Client: How does a binder cover a helical surface where greasy leucines lie among charged arginines? My target is a histidine kinase from an Anaerolineae bacterium, possibly just one domain of it.

Target sequence: MSEQNLPDPITEKRIEMLRQQLADLKKRLPAHSISPALMQQMDELEEALQNALARQEQADPKPPTGD

Starting minibinder, 81 residues: SNLGGRRMTEKEMAELAERIVREVAEEEKPEDERELAKASVRRQKEVIEERGLKLSEEDALMFSLALLKALIDYLEERANN

The two are predicted to dock like this:
């Protein structure tokens, strides 16, 4: 069977890699001195990554297996 | 519609983010970490507009992550000194 050779948009795997990098950065923050503004920026980025993941799932429709 | 902007590499985003944070810290002299972060985000948006950067969704996410990393690196460097 032939494989798909078309260039894909941002993939679920790449989005997850970015989410992992953000999680690693969150681990570097000292728990007792994190500024609210920095936390807000991290939350906004995490939300943006989650939205991109949801959009990727919508843009890659799966064939229905049920009736 | 103006699509003339260049696409930045990941390395270029990291270097620009580091420069943004350093310049904000040195030029604007924010009062604390909160103001540094706010000013750095504002400067990032200004740089995007000034350079006419056309960022894809992935590039925008990568640049935001690069800025966060640069902020954390800067704060850690200051805390260790």
């Amino acid at each position: 069977m032939s494989e798909q050779n078309l260039p894909d948009p941002i993939t679920e795997k790449r989005i997850e890699m970015l989410r992992q990098q953000l999680a690693d950065l969150k681990k570097r923050l000292p728990a007792h001195s994190i500024s609210p503004a920095l936390m807000q920026q991290m939350d906004e980025l995490e939300e943006a990554l989650q939205n991109a993941l949801a959009r990727q799932e919508q843009a890659d429709p799966k064939p229905p297996t049920g009736d | 519609s103006n699509l003339g902007g260049r696409r930045m590499t990941e390395k270029e985003m990291a270097e620009l983010a580091e420069r943004i944070v350093r310049e904000v810290a040195e030029e604007e002299k924010p009062e604390d970490e909160r103001e540094l972060a706010k000013a750095s985000v504002r400067r990032q948006k200004e740089v995007i507009e000034e350079r006419g950067l056309k960022l894809s969704e992935e590039d925008a996410l990568m640049f935001s992550l690069a800025l966060l990393k640069a902020l954390i690196d800067y704060l850690e460097e200051r805390a260790n000194n």

Consultant: It has to shield the nonpolar side chains from water while accommodating the charges beside them. All structures and binding effects I describe are computed, not measured.

Client: Is E76L, in the binder's third helix, expected to increase affinity for the target?

Consultant: No; a decrease is expected. Glu76 forms a salt bridge with target Arg28. The leucine cannot be placed reliably, but it has no charge to offer, so losing that pairing is the likely cost. The starting design remains the parent sequence, the best so far, on which each round builds.

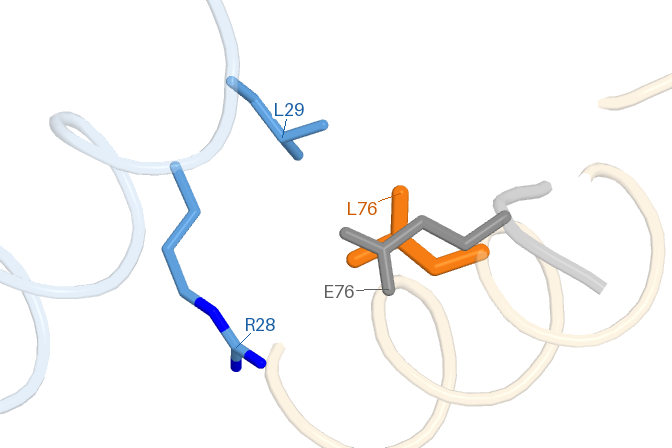
E76L beside target Arg28 and Leu29, with the old side chain gray, the new one orange and target residues blue. Each close-up shows one of several predicted models, with close polar atoms joined by dashes; the discussion ignores those that don't recur across predictions.

Client: Is E57A, in the same helix, an upgrade?

Consultant: No, a predicted downgrade. Glu57 rests against target Ala52 and pairs with target Arg55. Where the alanine sits is uncertain, though it plausibly suffers from giving up both reach and charge. Glu57 stays.

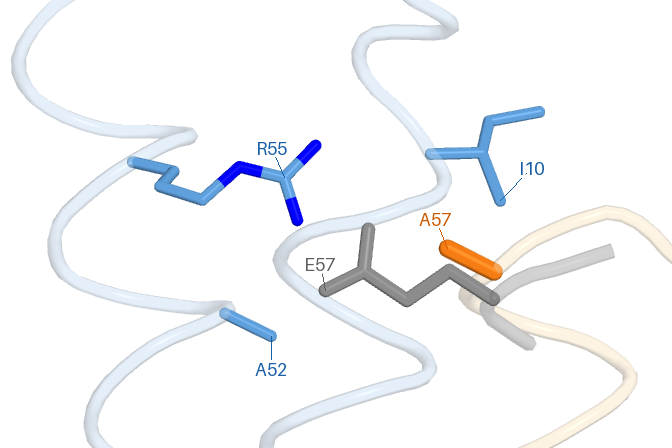
E57A with target Ile10, Ala52 and Arg55.

Client: My colleague thinks the S64R variant binds more poorly than the parent sequence. Is that true?

Consultant: No, it is predicted to bind more strongly. Ser64, in the third helix, only grazes target Leu45, whereas arginine packs against it. The longer hydrocarbon stem probably covers that leucine better, even though binder Leu65 loses contact with target Leu25. S64R is carried forward.

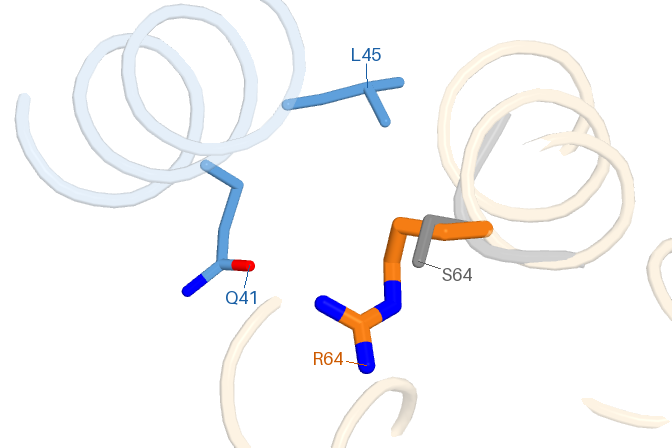
S64R with target Gln41 and Leu45.

Client: Evaluate I72R against the parent sequence.

Consultant: It probably underperforms. Ile72, further along the third helix, nestles among target Leu25, Leu29, Leu38 and Met42. Arginine keeps only Leu25, and binder Asp73 loses its salt bridge to target Arg28. A positive charge seems ill suited to a greasy patch bordered by another arginine, so Ile72 stays.

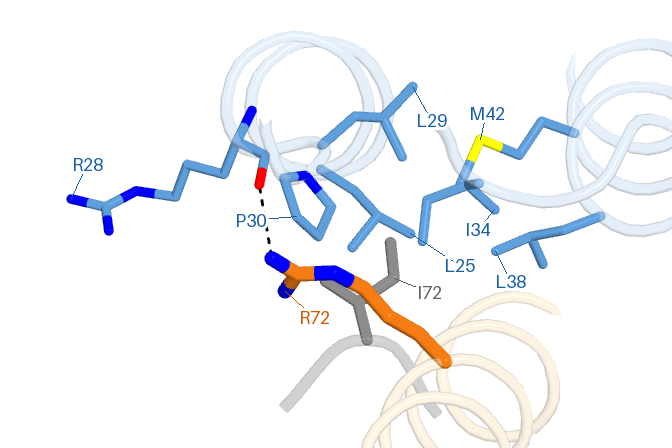
I72R amid target Leu25, Arg28, Leu29, Leu38 and Met42.

Client: Does R64K weaken the interaction?

Consultant: No, the modelled interaction is essentially unaffected. Lysine still lies against target Leu45 and adds a hydrogen bond to target Gln41, with no evident benefit. This suggests that the long stem both residues share matters more than the particular tip. The parent sequence keeps Arg64.

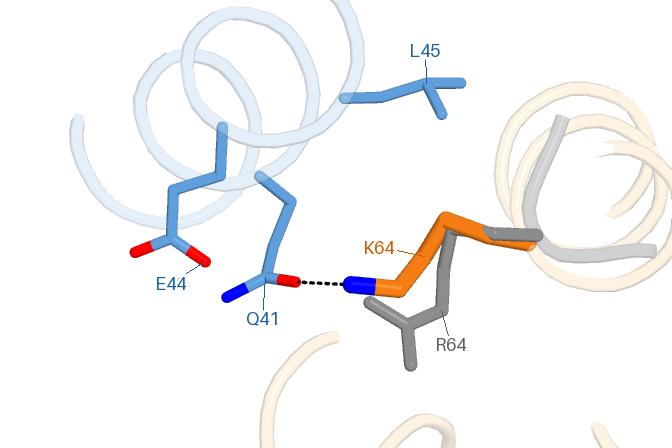
R64K with target Gln41, Glu44 and Leu45.

Client: Should K69Q, also in the third helix, raise affinity?

Consultant: No; affinity is expected to fall. Lys69 leans on target Leu25, which glutamine hardly reaches. Although this lysine lies near the like charge of target Arg28 in the starting design, its packing apparently counts for more than any relief from a neutral side chain. Lys69 is retained.

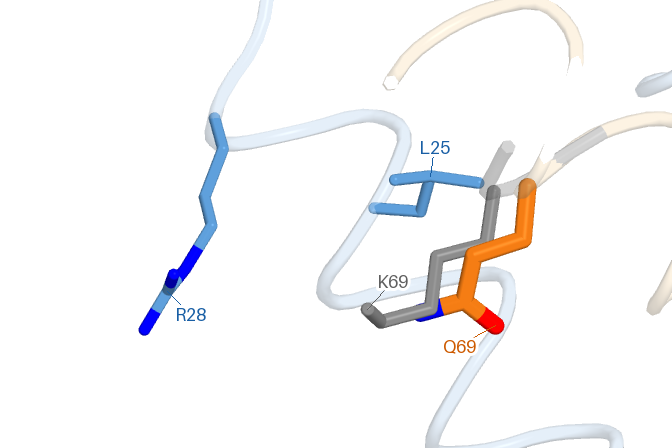
K69Q with target Leu25 and Arg28.

Client: Is R34D, over in the second helix, an upgrade?

Consultant: Yes, a predicted upgrade. Arg34 simply rests on target Ala37. Aspartate hydrogen-bonds to target Ser35 and the backbone of target Ala37, and packs against target Ser35 and Pro36. A short carboxylate probably suits this junction of loop and helix, since a helix's first turn offers free backbone NH groups. Binder Ala37 also gains contact with target Leu38, and binder Lys38 with target Ala37. R34D joins the parent sequence.

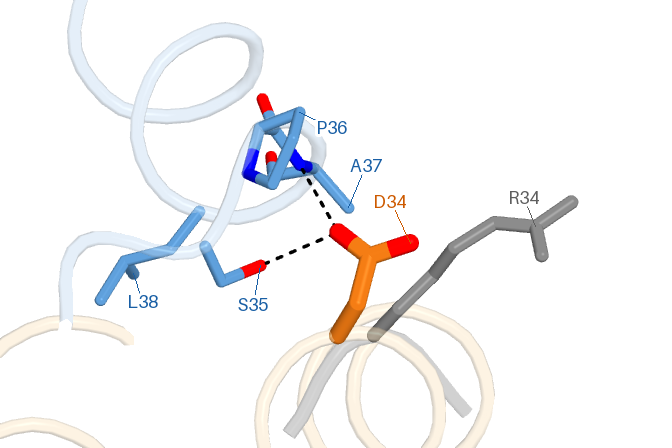
R34D with target Ser35, Pro36, Ala37 and Leu38.

Client: My colleague expects M62A to bind more poorly than the parent sequence. What is your opinion?

Consultant: It is computed to bind more strongly. Methionine and alanine both touch target Leu18 from the third helix, but with alanine the neighbours gain contacts: binder Glu58 with target Ile15, binder Leu61 with target Ala48, and binder Asp59 through a salt bridge with target Arg14. Less bulk may let the helix settle more snugly. M62A is carried forward.

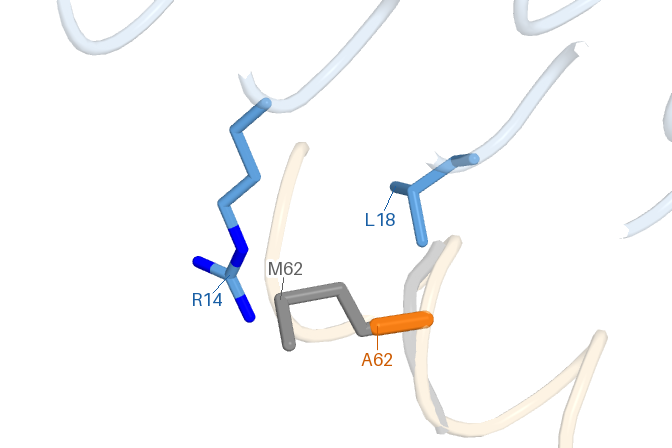
M62A with target Arg14 and Leu18.

Client: How does E33V compare with the parent sequence?

Consultant: It probably matches it. Glu33, in the second helix, only skims target loop residues Ile34 and Ser35. Valine makes fuller contact with that serine, but binder Asp34 loses its packing against target Pro36. The two changes may cancel, and Glu33 stays.

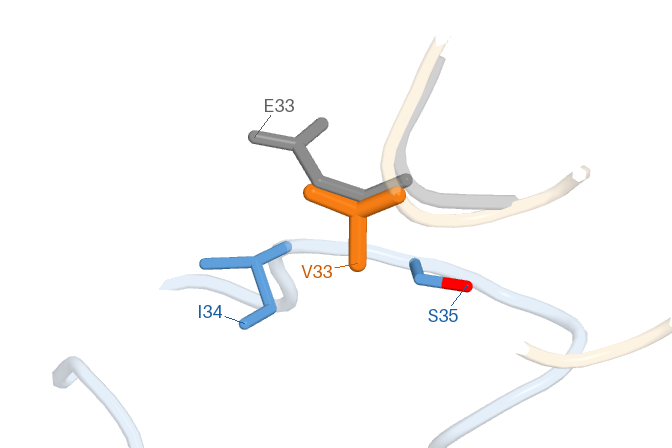
E33V with target Ile34 and Ser35.

Client: Does I72M loosen the binder's hold?

Consultant: No, predicted binding is about the same. In the current parent sequence, Ile72 touches target Leu25, Arg28, Leu29 and Met42, and methionine keeps all but Met42. Binder Leu71 gains target Leu38, and binder Lys69 is no longer close to target Arg28. Unlike arginine, another nonpolar residue seems acceptable here, but Ile72 remains.

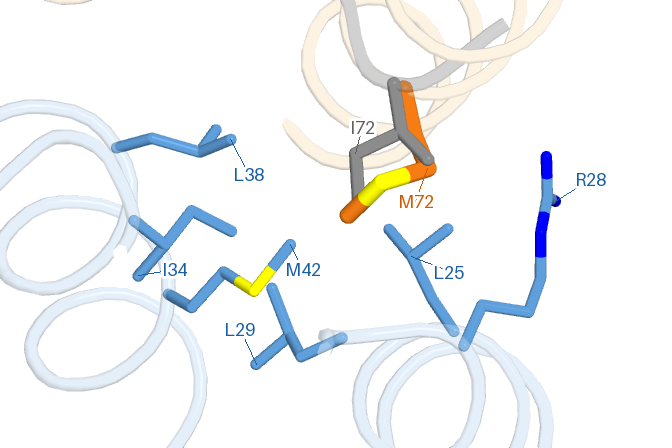
I72M amid target Leu25, Arg28, Leu29, Leu38 and Met42.

Client: Is A37V, in the binder's second helix, expected to increase affinity?

Consultant: No; no change is expected. Valine keeps the alanine's contact with target Leu38 and adds target Ala37. Binder Leu68 also picks up target Leu45, and binder Ile72 target Leu38. The contacts do not explain why this extra packing brings no gain. The substitution is not kept.

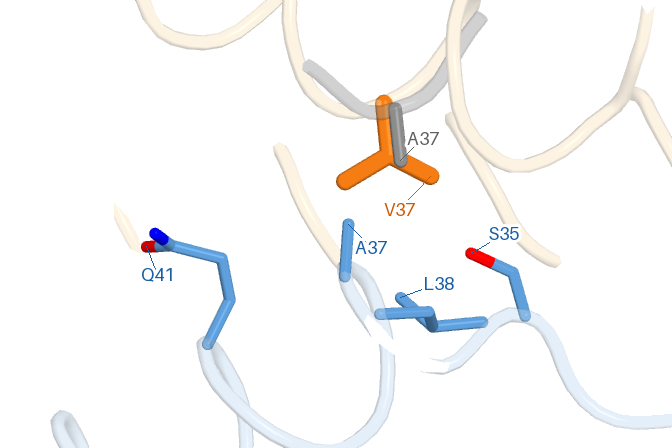
Binder A37V with target Ser35, Ala37, Leu38 and Gln41.

Client: Would L61F be an upgrade?

Consultant: No, more of a sidegrade in the predictions. From the third helix, Leu61 covers target Leu45, Ala48 and Leu49, and phenylalanine extends that to target Ala52. Binder Glu10 gains a salt bridge with target Arg14, but binder Arg64 comes off target Leu45, perhaps offsetting the gains. Leu61 stays.

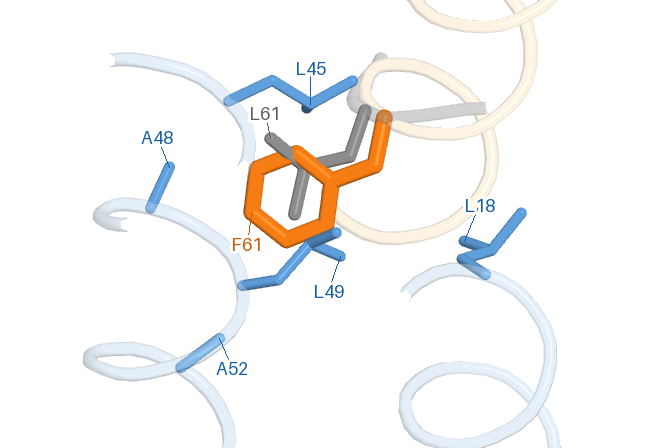
L61F with target Leu18, Leu45, Ala48, Leu49 and Ala52.

Client: Is it true, as my colleague suspects, that E57M binds more poorly than the parent sequence?

Consultant: No, computed binding is comparable. The salt bridge to target Arg55 goes, and methionine merely brushes that arginine and target Ala52. Lost charge alone therefore seems not to explain the E57A round. Side-chain length may matter, although the parent sequence has also changed since then. Glu57 is retained.

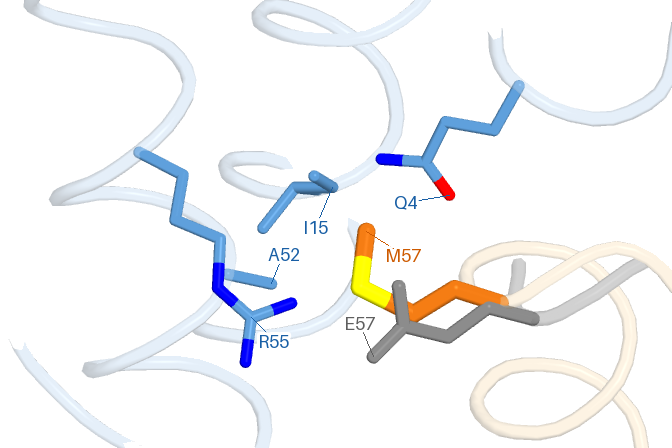
E57M with target Gln4, Ile15, Ala52 and Arg55.

Client: Evaluate L65I, in the middle of the third helix.

Consultant: It probably performs on a par with the parent sequence. Leu65 sits among target Leu18, Gln21, Leu22 and Leu45, and isoleucine keeps the leucines while losing Gln21. Target Leu45 meanwhile trades binder Leu61 for binder Leu68. The nonpolar cover is largely preserved, which may be enough. Leu65 stays.

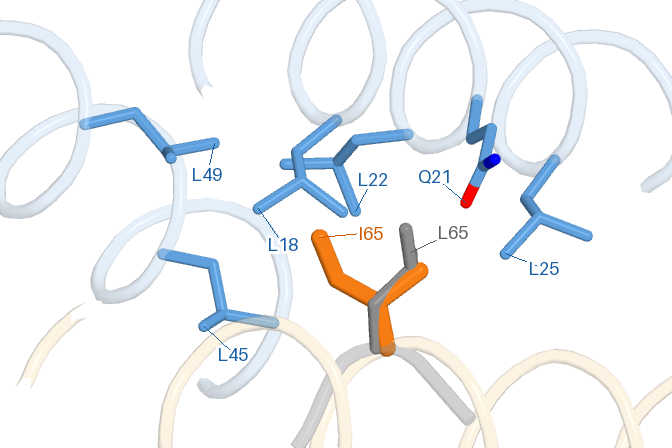
L65I amid target Leu18, Gln21, Leu22 and Leu45.

Client: Does E33F weaken the interaction?

Consultant: No, it is predicted to be essentially unchanged. Where glutamate hardly meets the target, the ring lies against target Ser35 and Leu38. However, binder Ala37 loses that same leucine, so, as with valine here, one contact appears to replace another. Glu33 remains.

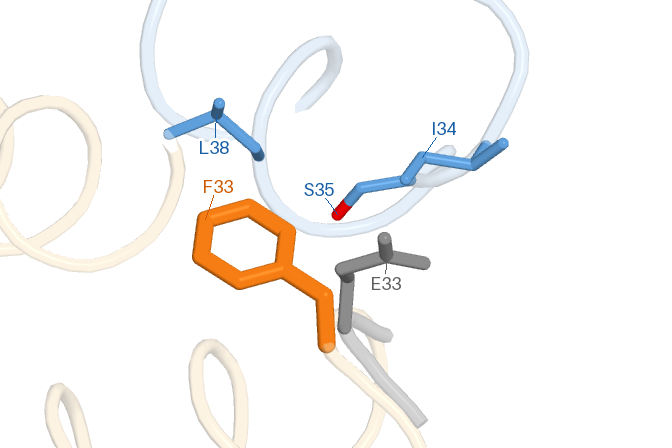
E33F with target Ile34, Ser35 and Leu38.

Client: Would you expect higher affinity from L61K?

Consultant: No; I expect about the same. Lysine preserves the leucine's contacts with target Leu45, Ala48 and Leu49, presumably through its stem. Its charge comes near target Arg55, binder Glu58 loses target Ile15, and binder Arg64 loses target Leu45. Why these changes carry no clear penalty is not apparent from the contacts. Leu61 stays.

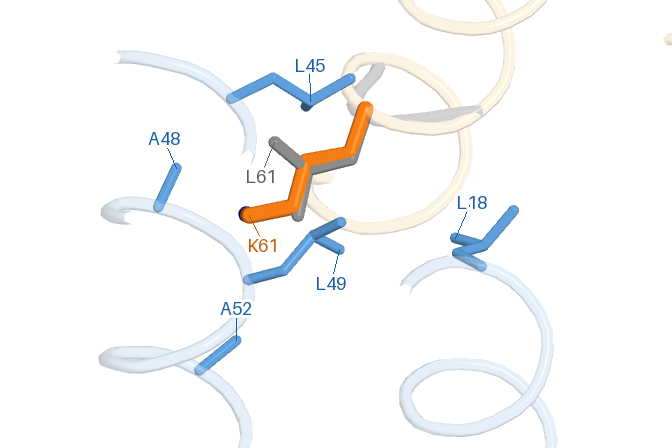
L61K with target Leu18, Leu45, Ala48, Leu49 and Ala52.

Client: Which design comes out best overall?

Consultant: The R34D/M62A/S64R variant. It is predicted to be far better than the starting design, and its interface is modelled with confidence.

Final sequence: SNLGGRRMTEKEMAELAERIVREVAEEEKPEDEDELAKASVRRQKEVIEERGLKLSEEDALAFRLALLKALIDYLEERANN

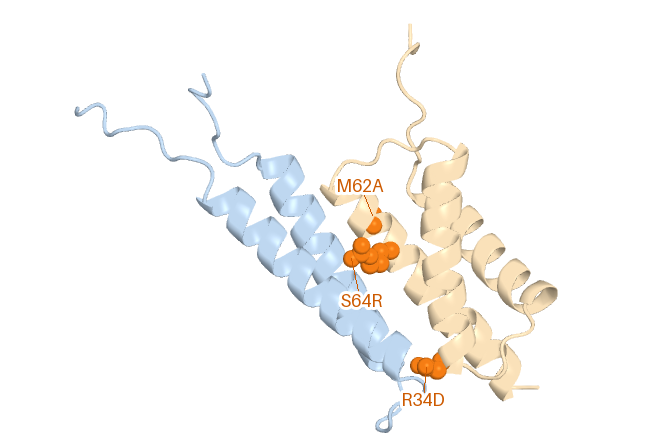
The final complex, with the target pale blue, the binder pale orange and the R34D/M62A/S64R side chains as orange spheres.

Client: What does this target want from a binder?

Consultant: The predictions favor a nonpolar stripe along the binder's third helix, with Leu61, Leu65, Leu68 and Ile72 covering the target's leucines and Met42. Isoleucine serves at 65 and methionine at 72, while 61 accepts phenylalanine or even lysine. Beside that stripe, they favor a small residue at 62, arginine or lysine at 64 to reach target Leu45, and lysine at 69 against target Leu25.

At the edges, they favor binder Asp34 to hydrogen-bond with target Ser35 and the nearby backbone, and binder Glu76 to pair with target Arg28. Binder Asp73 and Asp59 also pair with target Arg28 and Arg14, respectively, though like Leu68 they are not varied in any round. Binder position 57 takes glutamate or methionine, and the nonpolar substitutions at 33 and 37 bring no predicted gain.

They argue against arginine at 34 or 72, alanine at 57, methionine at 62, serine at 64, glutamine at 69 and leucine at 76.